Interviewer: The target is the OmpR/PhoB-type domain-containing protein from Rhodovulum strictum.

Target sequence: MMQPRVSRAQLEAAAGRGLCPQRLADEIGIHRQSVARAMVRHGVALPNGKAGRDPMLELRETVMDLRPADAVDLLLSVVADLAGQDDDRVGNGLGLTRMQRALFCALYRREGQVIPHTALYAALWPGVDEPRADCSAKVLVCSLRKALSGLARVEPVFGEGYRLVREDGVVFSWETDR

Starting binder sequence: SPERARLKEQRRKIRILRDAARALRAMGGDETRDGANFIIDELNYLERRVRAAQAAAAEAEDELNN

A model of the two together, with the target as the first chain:
Amino acid sequence: MMQPRVSRAQLEAAAGRGLCPQRLADEIGIHRQSVARAMVRHGVALPNGKAGRDPMLELRETVMDLRPADAVDLLLSVVADLAGQDDDRVGNGLGLTRMQRALFCALYRREGQVIPHTALYAALWPGVDEPRADCSAKVLVCSLRKALSGLARVEPVFGEGYRLVREDGVVFSWETDR
Amino acid sequence: SPERARLKEQRRKIRILRDAARALRAMGGDETRDGANFIIDELNYLERRVRAAQAAAAEAEDELNN
């Protein structure tokens, strides 16, 4: 069963009440790791004896207390969240959907370089062990090209992958931000 | 500055996550090791981006001050 996401408001309310992560997890009927992930995602600390009020140290304790497979899943989800936060500004102003943004960020990371099909696949569908017939980047590339019209091209490199090539003189809005 | 503070915090998060992944790698079997290695690789990539942003921010400050 999929665990409900814990909102910033829920965490802030729990912090105001002085609840530790385990107490909050018990109250709403979810696993402690879901609370730990939310603390990191929202930057809201709950009281926890040894870890103090640092969500990152609470996460580390949780990782060490979980079964290895669950710890890997938790770390994967937190890394995905961190990558999304780092990429929050990348693609701003282009009207990208979540999947279009994921594709753009994968290409933008190494702009001008060929990004292999396997790397794009991993970026678009993290945690998927085997390619599925319906997991095609081609349709997503087509839609991203429309969003990038006049700014950049997504060039296919036959048998290898795709690369992002910027039109001359283009500066994206997030590149001049502060 | 807010940007420098944000980048510094991102570096700290990356370090803690990488340490956790390394500890997990040391404890586990083959499947855990593969997952931990993937996590470490992603974190190393994110860190390279953050280092580049930190260098760009430092260079911009030097230009402003000169």
């Amino acid at each position: 069963m999929m665990q409900p996401r814990v909102s910033r408001a829920q965490l802030e309310a729990a912090a105001g009440r002085g609840l530790c992560p385990q107490r909050l997890a018990d109250e709403i009927g979810i696993h402690r790791q879901s609370v730990a992930r939310a603390m990191v995602r929202h930057g809201v600390a709950l009281p926890n004896g040894k870890a103090g009020r640092d969500p990152m140290l609470e996460l580390r304790e949780t990782v060490m207390d979980l079964r290895p497979a669950d710890a890997v899943d938790l770390l994967l989800s937190v890394v995905a969240d961190l990558a999304g936060q780092d990429d929050d500004r990348v693609g701003n102003g282009l009207g990208l959907t979540r999947m279009q943004r994921a594709l753009f960020c994968a290409l933008y990371r190494r702009e001008g370089q060929v990004i292999p099909h396997t790397a794009l696949y991993a970026a678009l569908w993290p945690g998927v062990d085997e390619p599925r017939a319906d997991c095609s980047a081609k349709v997503l590339v087509c839609s991203l090209r429309k969003a990038l019209s006049g700014l950049a091209r997504v060039e296919p490199v036959f048998g290898e992958g795709y690369r992002l090539v910027r039109e001359d003189g283009v500066v994206f809005s997030w590149e001049t931000d502060r | 500055s807010p940007e420098r503070a944000r980048l510094k915090e991102q570096r700290r998060k990356i370090r803690i996550l990488r340490d956790a992944a390394r500890a997990l790698r040391a404890m586990g079997g083959d499947e855990t090791r593969d997952g931990a290695n993937f996590i470490i690789d992603e974190l190393n990539y994110l860190e390279r981006r953050v280092r580049a942003a930190q260098a760009a921010a430092a260079e911009a400050e030097d230009e402003l001050n000169n």

Designer: All structures and binding effects here are computed rather than measured.

Interviewer: The first variant puts arginine in place of the binder's Gln10, tyrosine in place of Lys13 and tryptophan in place of Leu24. On the target, Gln10 grazes Asp86, Lys13 meets Met56, and Leu24 meets Ala71 and Val72. Is it a better binder?

Designer: No, it is predicted to be far poorer, with no reliable placement on the target. Tryptophan may be too bulky, but the three replacements can't be separated.

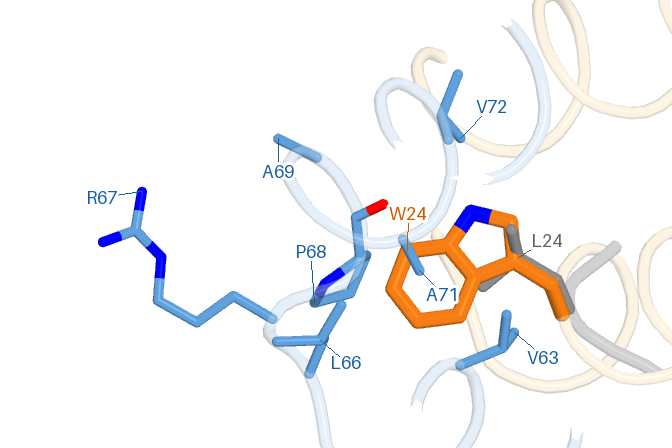
Tryptophan in place of Leu24, overlaid on the parent's pose near target Ala71 and Val72, with the old side chain gray, the new orange and the target blue. Dashes in these pictures mark polar contacts in a single prediction; the discussion ignores those that don't recur across predictions.

Interviewer: Next come methionine in place of Lys13, valine in place of Leu17, which touches target Met56 and Val78, and aspartate in place of Phe38, which touches target Leu76. True or false: binding weakens.

Designer: True, by prediction. Met13 keeps target Met56, Val17 shifts to target Leu59, and Asp38 has no lasting partner. The binder's Arg49 trades target Asp87 for Tyr108. Reduced hydrophobic packing may contribute.

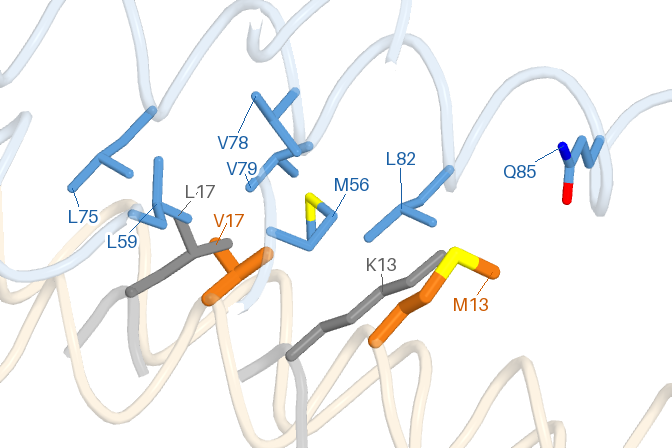
Valine in place of Leu17 and methionine in place of Lys13, near target Met56 and Leu59.

Interviewer: Take proline in place of Phe38, isoleucine in place of Leu43, which contacts target Val79, and lysine in place of Arg49, which pairs with target Asp87. Is stronger binding likely?

Designer: No, the prediction is about neutral. Ile43 retains Val79, while Pro38 and Lys49 make no stable contacts. New ones elsewhere, including a salt bridge from binder Asp19 to target Arg60, may compensate.

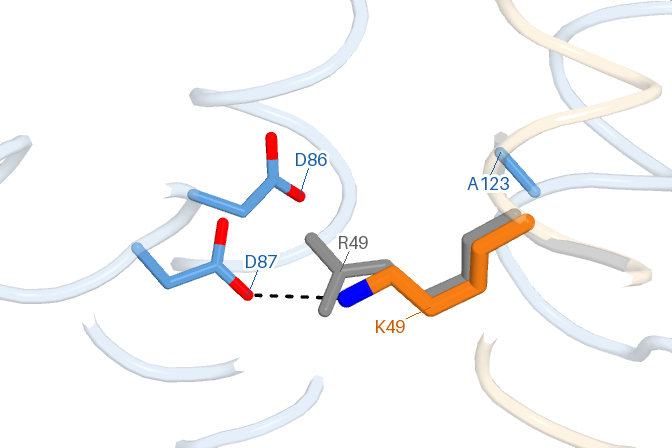
Lysine in place of Arg49 near target Asp86 and Asp87, with the parent overlaid on the new pose.

Interviewer: Is it deleterious to put proline in place of Ala20, which rests against target Leu75, with lysine in place of Leu43 and glutamate in place of Arg49?

Designer: Yes, severely, in the model, and no convincing complex forms. Each could contribute: proline disrupts helices, lysine brings charge to the target's Val79, and glutamate faces its acidic Asp87.

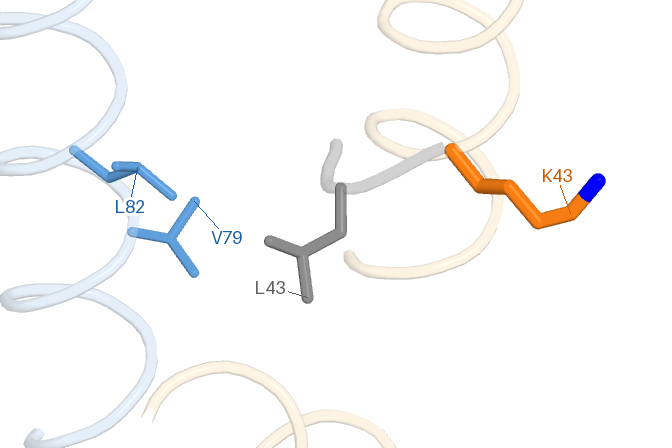
Lysine in place of Leu43, overlaid on the parent's pose near target Val79 and Leu82.

Interviewer: Does arginine in place of Leu17 alone, beside target Met56 and Val78, make a better binder?

Designer: No, a much poorer one is predicted, without a dependable pose. This hydrophobic patch probably can't accommodate a buried charge.

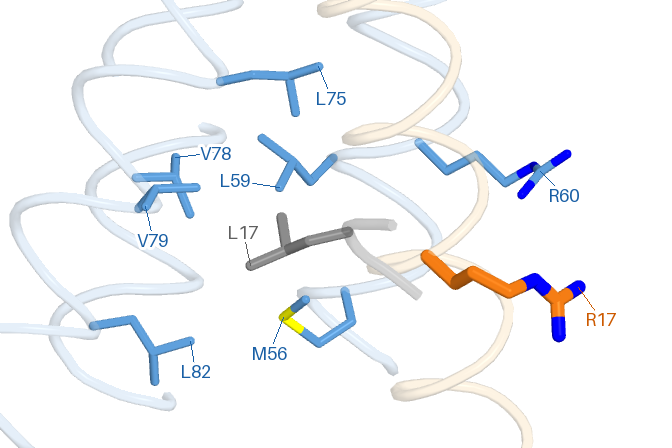
Arginine in place of Leu17, overlaid on the parent's pose near target Met56 and Val78.

Interviewer: True or false: tyrosine in place of Leu24, next to target Ala71 and Val72, weakens binding.

Designer: True, predicted binding falls sharply. Tyr24 touches the target's Val63, Pro68 and Ala71 but loses Val72. A large ring seems to fit badly, which could also apply to the earlier tryptophan.

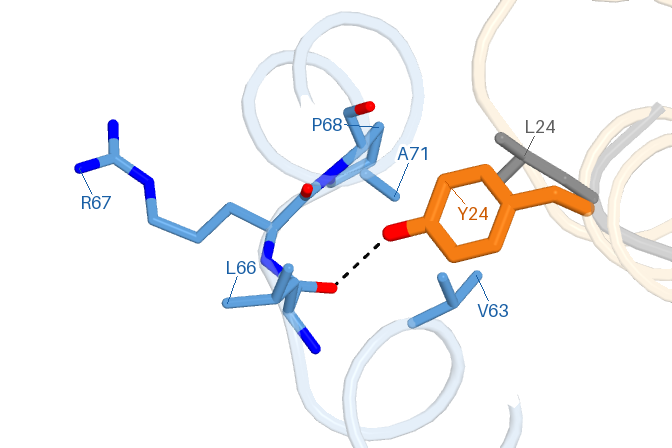
Tyrosine in place of Leu24 near target Val63, Pro68 and Ala71, with the parent overlaid on the new pose.

Interviewer: Now methionine in place of Leu17, tyrosine in place of Ala21, which brushes target Leu75, and alanine in place of Met27, which contacts target Met64. Are they likely to strengthen binding?

Designer: No, they are predicted to weaken it greatly, leaving the pose uncertain. Crowding by Tyr21 or lost packing from Met27 are possible causes.

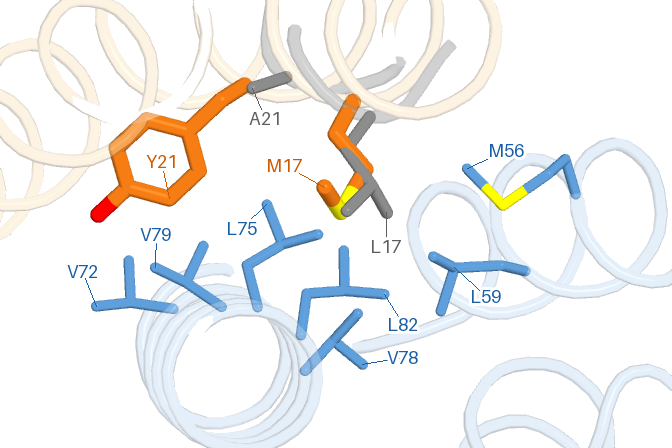
Methionine in place of Leu17 and tyrosine in place of Ala21, near target Met56 and Leu75.

Interviewer: Is methionine in place of Ala20, against target Leu75, deleterious?

Designer: No, it is predicted to be advantageous. Met20 keeps Leu75 and also reaches the target's Leu59 and Arg60. Its long, flexible side chain probably fills space that alanine leaves empty. This becomes the parent sequence.

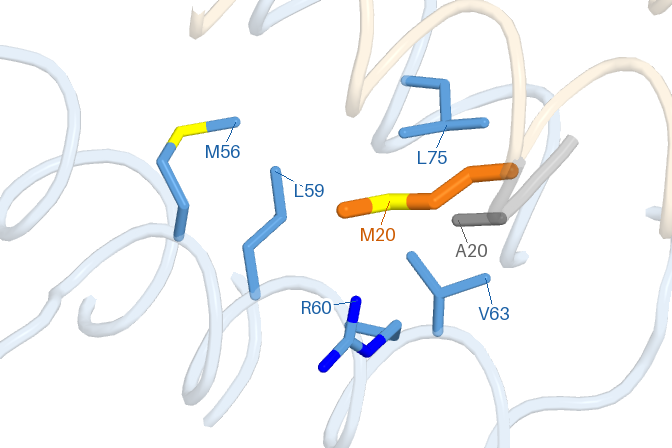
Methionine in place of Ala20, among target Leu59, Arg60 and Leu75.

Interviewer: In this parent, Gln10 only skims target Leu82 and Asp86. Is the variant with arginine in place of Gln10 a better binder?

Designer: No, they are predicted to be on par. Arg10 packs against Leu82, hydrogen-bonds to its backbone and forms a salt bridge with Asp86. Water may compete for these polar partners, limiting the benefit.

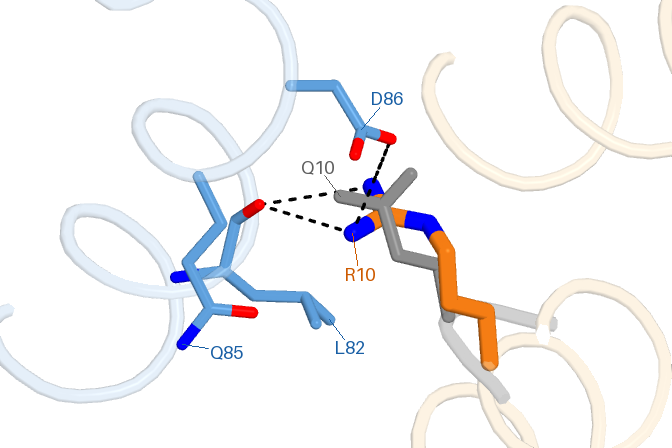
Arginine in place of Gln10, beside target Leu82 and Asp86.

Interviewer: True or false: methionine in place of Leu17 on its own, at target Met56 and Val78, weakens binding.

Designer: False; computed binding barely shifts. Met17 keeps Val78 and exchanges Met56 for Leu59, apparently an adequate hydrophobic substitute. That points toward Tyr21 or Ala27 in the earlier trio, though the parent differs.

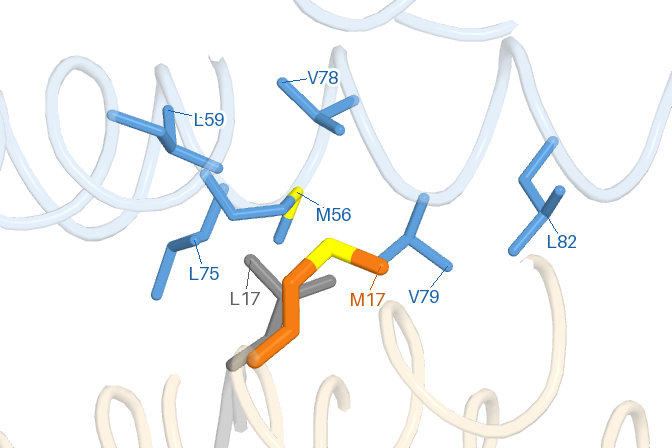
Methionine in place of Leu17, near target Leu59 and Val78.

Interviewer: Consider tyrosine in place of Gln10, histidine in place of Leu17 and leucine in place of Glu42, which forms salt bridges with target Arg109 and Arg110. Is stronger binding likely?

Designer: No, far weaker binding is expected, with no trustworthy pose. A polar ring in the hydrophobic patch and the removal of those salt bridges are both suspects.

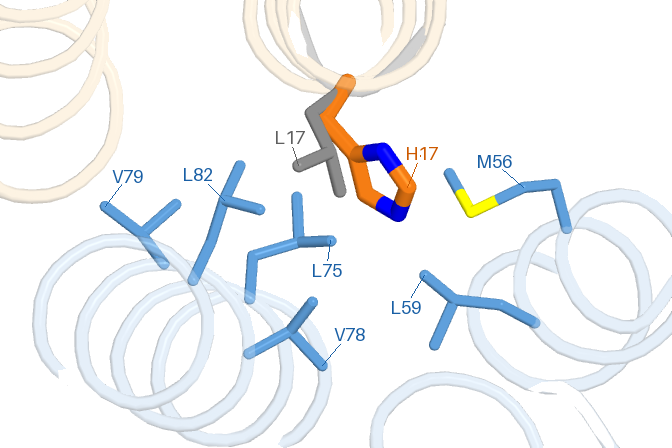
Histidine in place of Leu17, overlaid on the parent's pose near target Met56 and Val78.

Interviewer: Is tryptophan in place of Lys13, which lies along target Met56 and Leu82, deleterious?

Designer: Yes, by prediction. Trp13 keeps Met56 and gains target Val40 but gives up Leu82. Lysine's slender chain may fit between those residues better than a rigid ring.

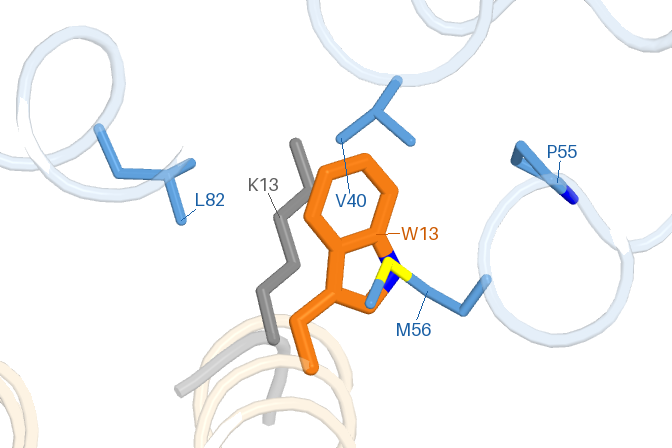
Tryptophan in place of Lys13, near target Val40, Met56 and Leu82.

Interviewer: What about histidine in place of Gln10, glutamate in place of Ala26 and aspartate in place of Glu61? The last two positions have no regular target partners. A better binder?

Designer: No, the model puts them level. His10 leans on target Leu82, while the other two remain unengaged, probably too peripheral to matter.

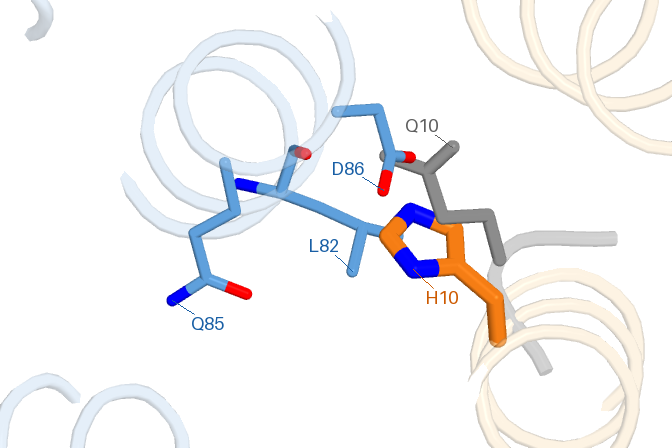
Histidine in place of Gln10, near target Leu82 and Asp86.

Interviewer: True or false: glutamate in place of Gln10, close to target Asp86, weakens binding.

Designer: False; predicted binding hardly moves, although two negative charges now sit close together. With arginine also neutral, charge here seems unimportant.

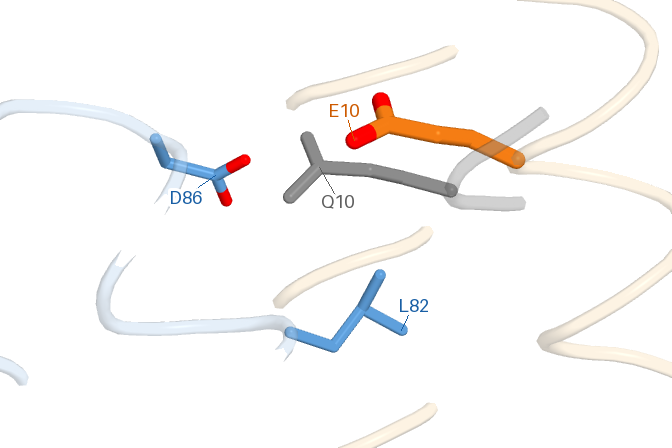
Glutamate in place of Gln10, near target Leu82 and Asp86.

Interviewer: Next are threonine in place of Ile14, tyrosine in place of Phe38 and glutamate in place of Ile39. On the target, Ile14 grazes Leu82, Phe38 meets Leu76 and Arg110, and Ile39 meets Leu75 and Leu76. Is binding likely to strengthen?

Designer: No, it is predicted to weaken drastically, and the binder finds no clear position. Glutamate's charge against two leucines is a plausible cause, though it isn't isolated.

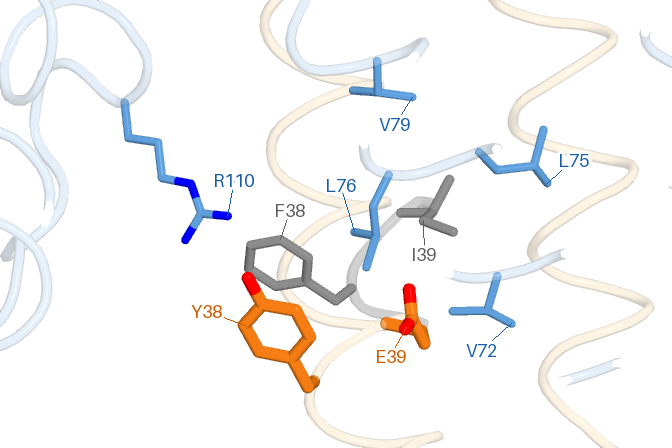
Glutamate in place of Ile39 and tyrosine in place of Phe38, overlaid on the parent's pose near target Leu75 and Leu76.

Interviewer: Take tyrosine in place of Arg6, isoleucine in place of Leu17 and alanine in place of Asp34. Of the old residues, only Leu17 consistently touches the target, at Met56 and Val78. Is this deleterious?

Designer: No, it is computed to be advantageous and becomes the parent sequence. Tyr6 hydrogen-bonds to the backbone of target Gln85, Ile17 keeps only Met56, and Ala34 has no steady partner. The new bond may help, but some contacts elsewhere disappear, and no single replacement can be credited.

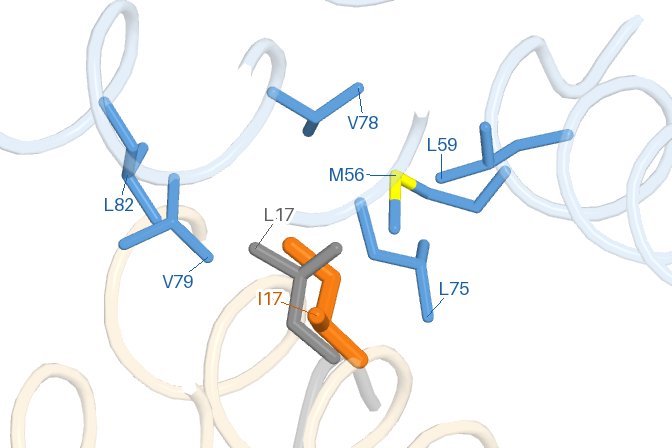
Isoleucine in place of Leu17, near target Met56 and Val78.

Interviewer: Does tyrosine in place of Ile17, against target Met56, make a better binder?

Designer: No, a far poorer one is predicted. Tyr17 touches the target's Met56, Leu75, Val78 and Leu82 and hydrogen-bonds to its Val40 backbone. However, binder Lys13 loses Leu82 and Met20 loses Leu59, so the ring probably disturbs the surrounding fit.

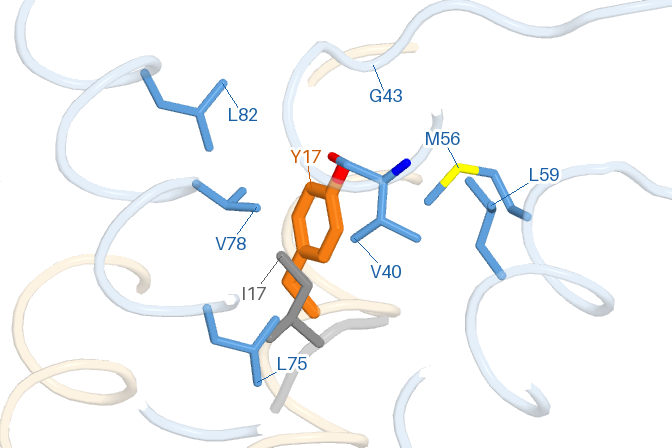
Tyrosine in place of Ile17, among target Val40, Met56, Leu75, Val78 and Leu82.

Interviewer: Which design comes out best?

Designer: The one carrying Tyr6, Ile17, Met20 and Ala34, which is predicted to bind far better than the start.

Final sequence: SPERAYLKEQRRKIRIIRDMARALRAMGGDETRAGANFIIDELNYLERRVRAAQAAAAEAEDELNN

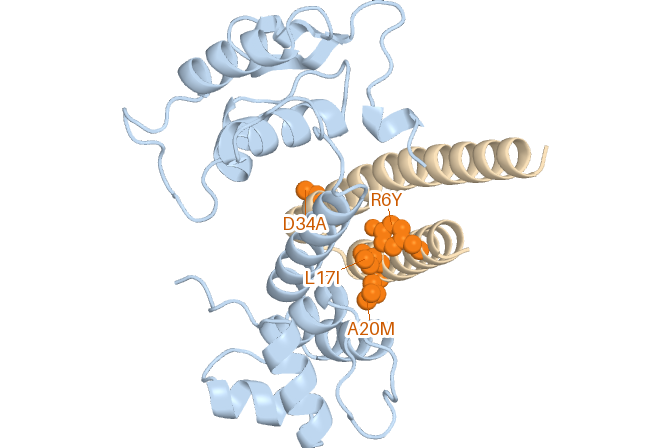
The final complex, with the target pale blue, the binder pale orange and the changed side chains as orange spheres.

Interviewer: What does this target want from a binder?

Designer: The predictions favor a hydrophobic face without bulky additions. On the binder's first helix, that means a medium, nonaromatic, hydrophobic side chain at 17 against target Met56, methionine at 20 reaching target Leu59 and Leu75, and leucine at 24 against target Ala71 and Val72. On the second, Ile39, Leu43 and Leu46 cover the target's stretch from Val72 to Ala83.

Around this core, the best model has salt bridges from binder Arg12, Glu42 and Arg49 to target Asp54, Arg110 and Asp86 respectively, plus the Tyr6 hydrogen bond, though their individual worth is unproven. Position 10 tolerates either charge.

The predictions disfavor large rings at 13, 17 and 24, and a positive charge at 17. Charges at 39 or 43 and proline at 20 also look risky, but appear only in combinations. Extra contacts alone don't guarantee better predicted binding.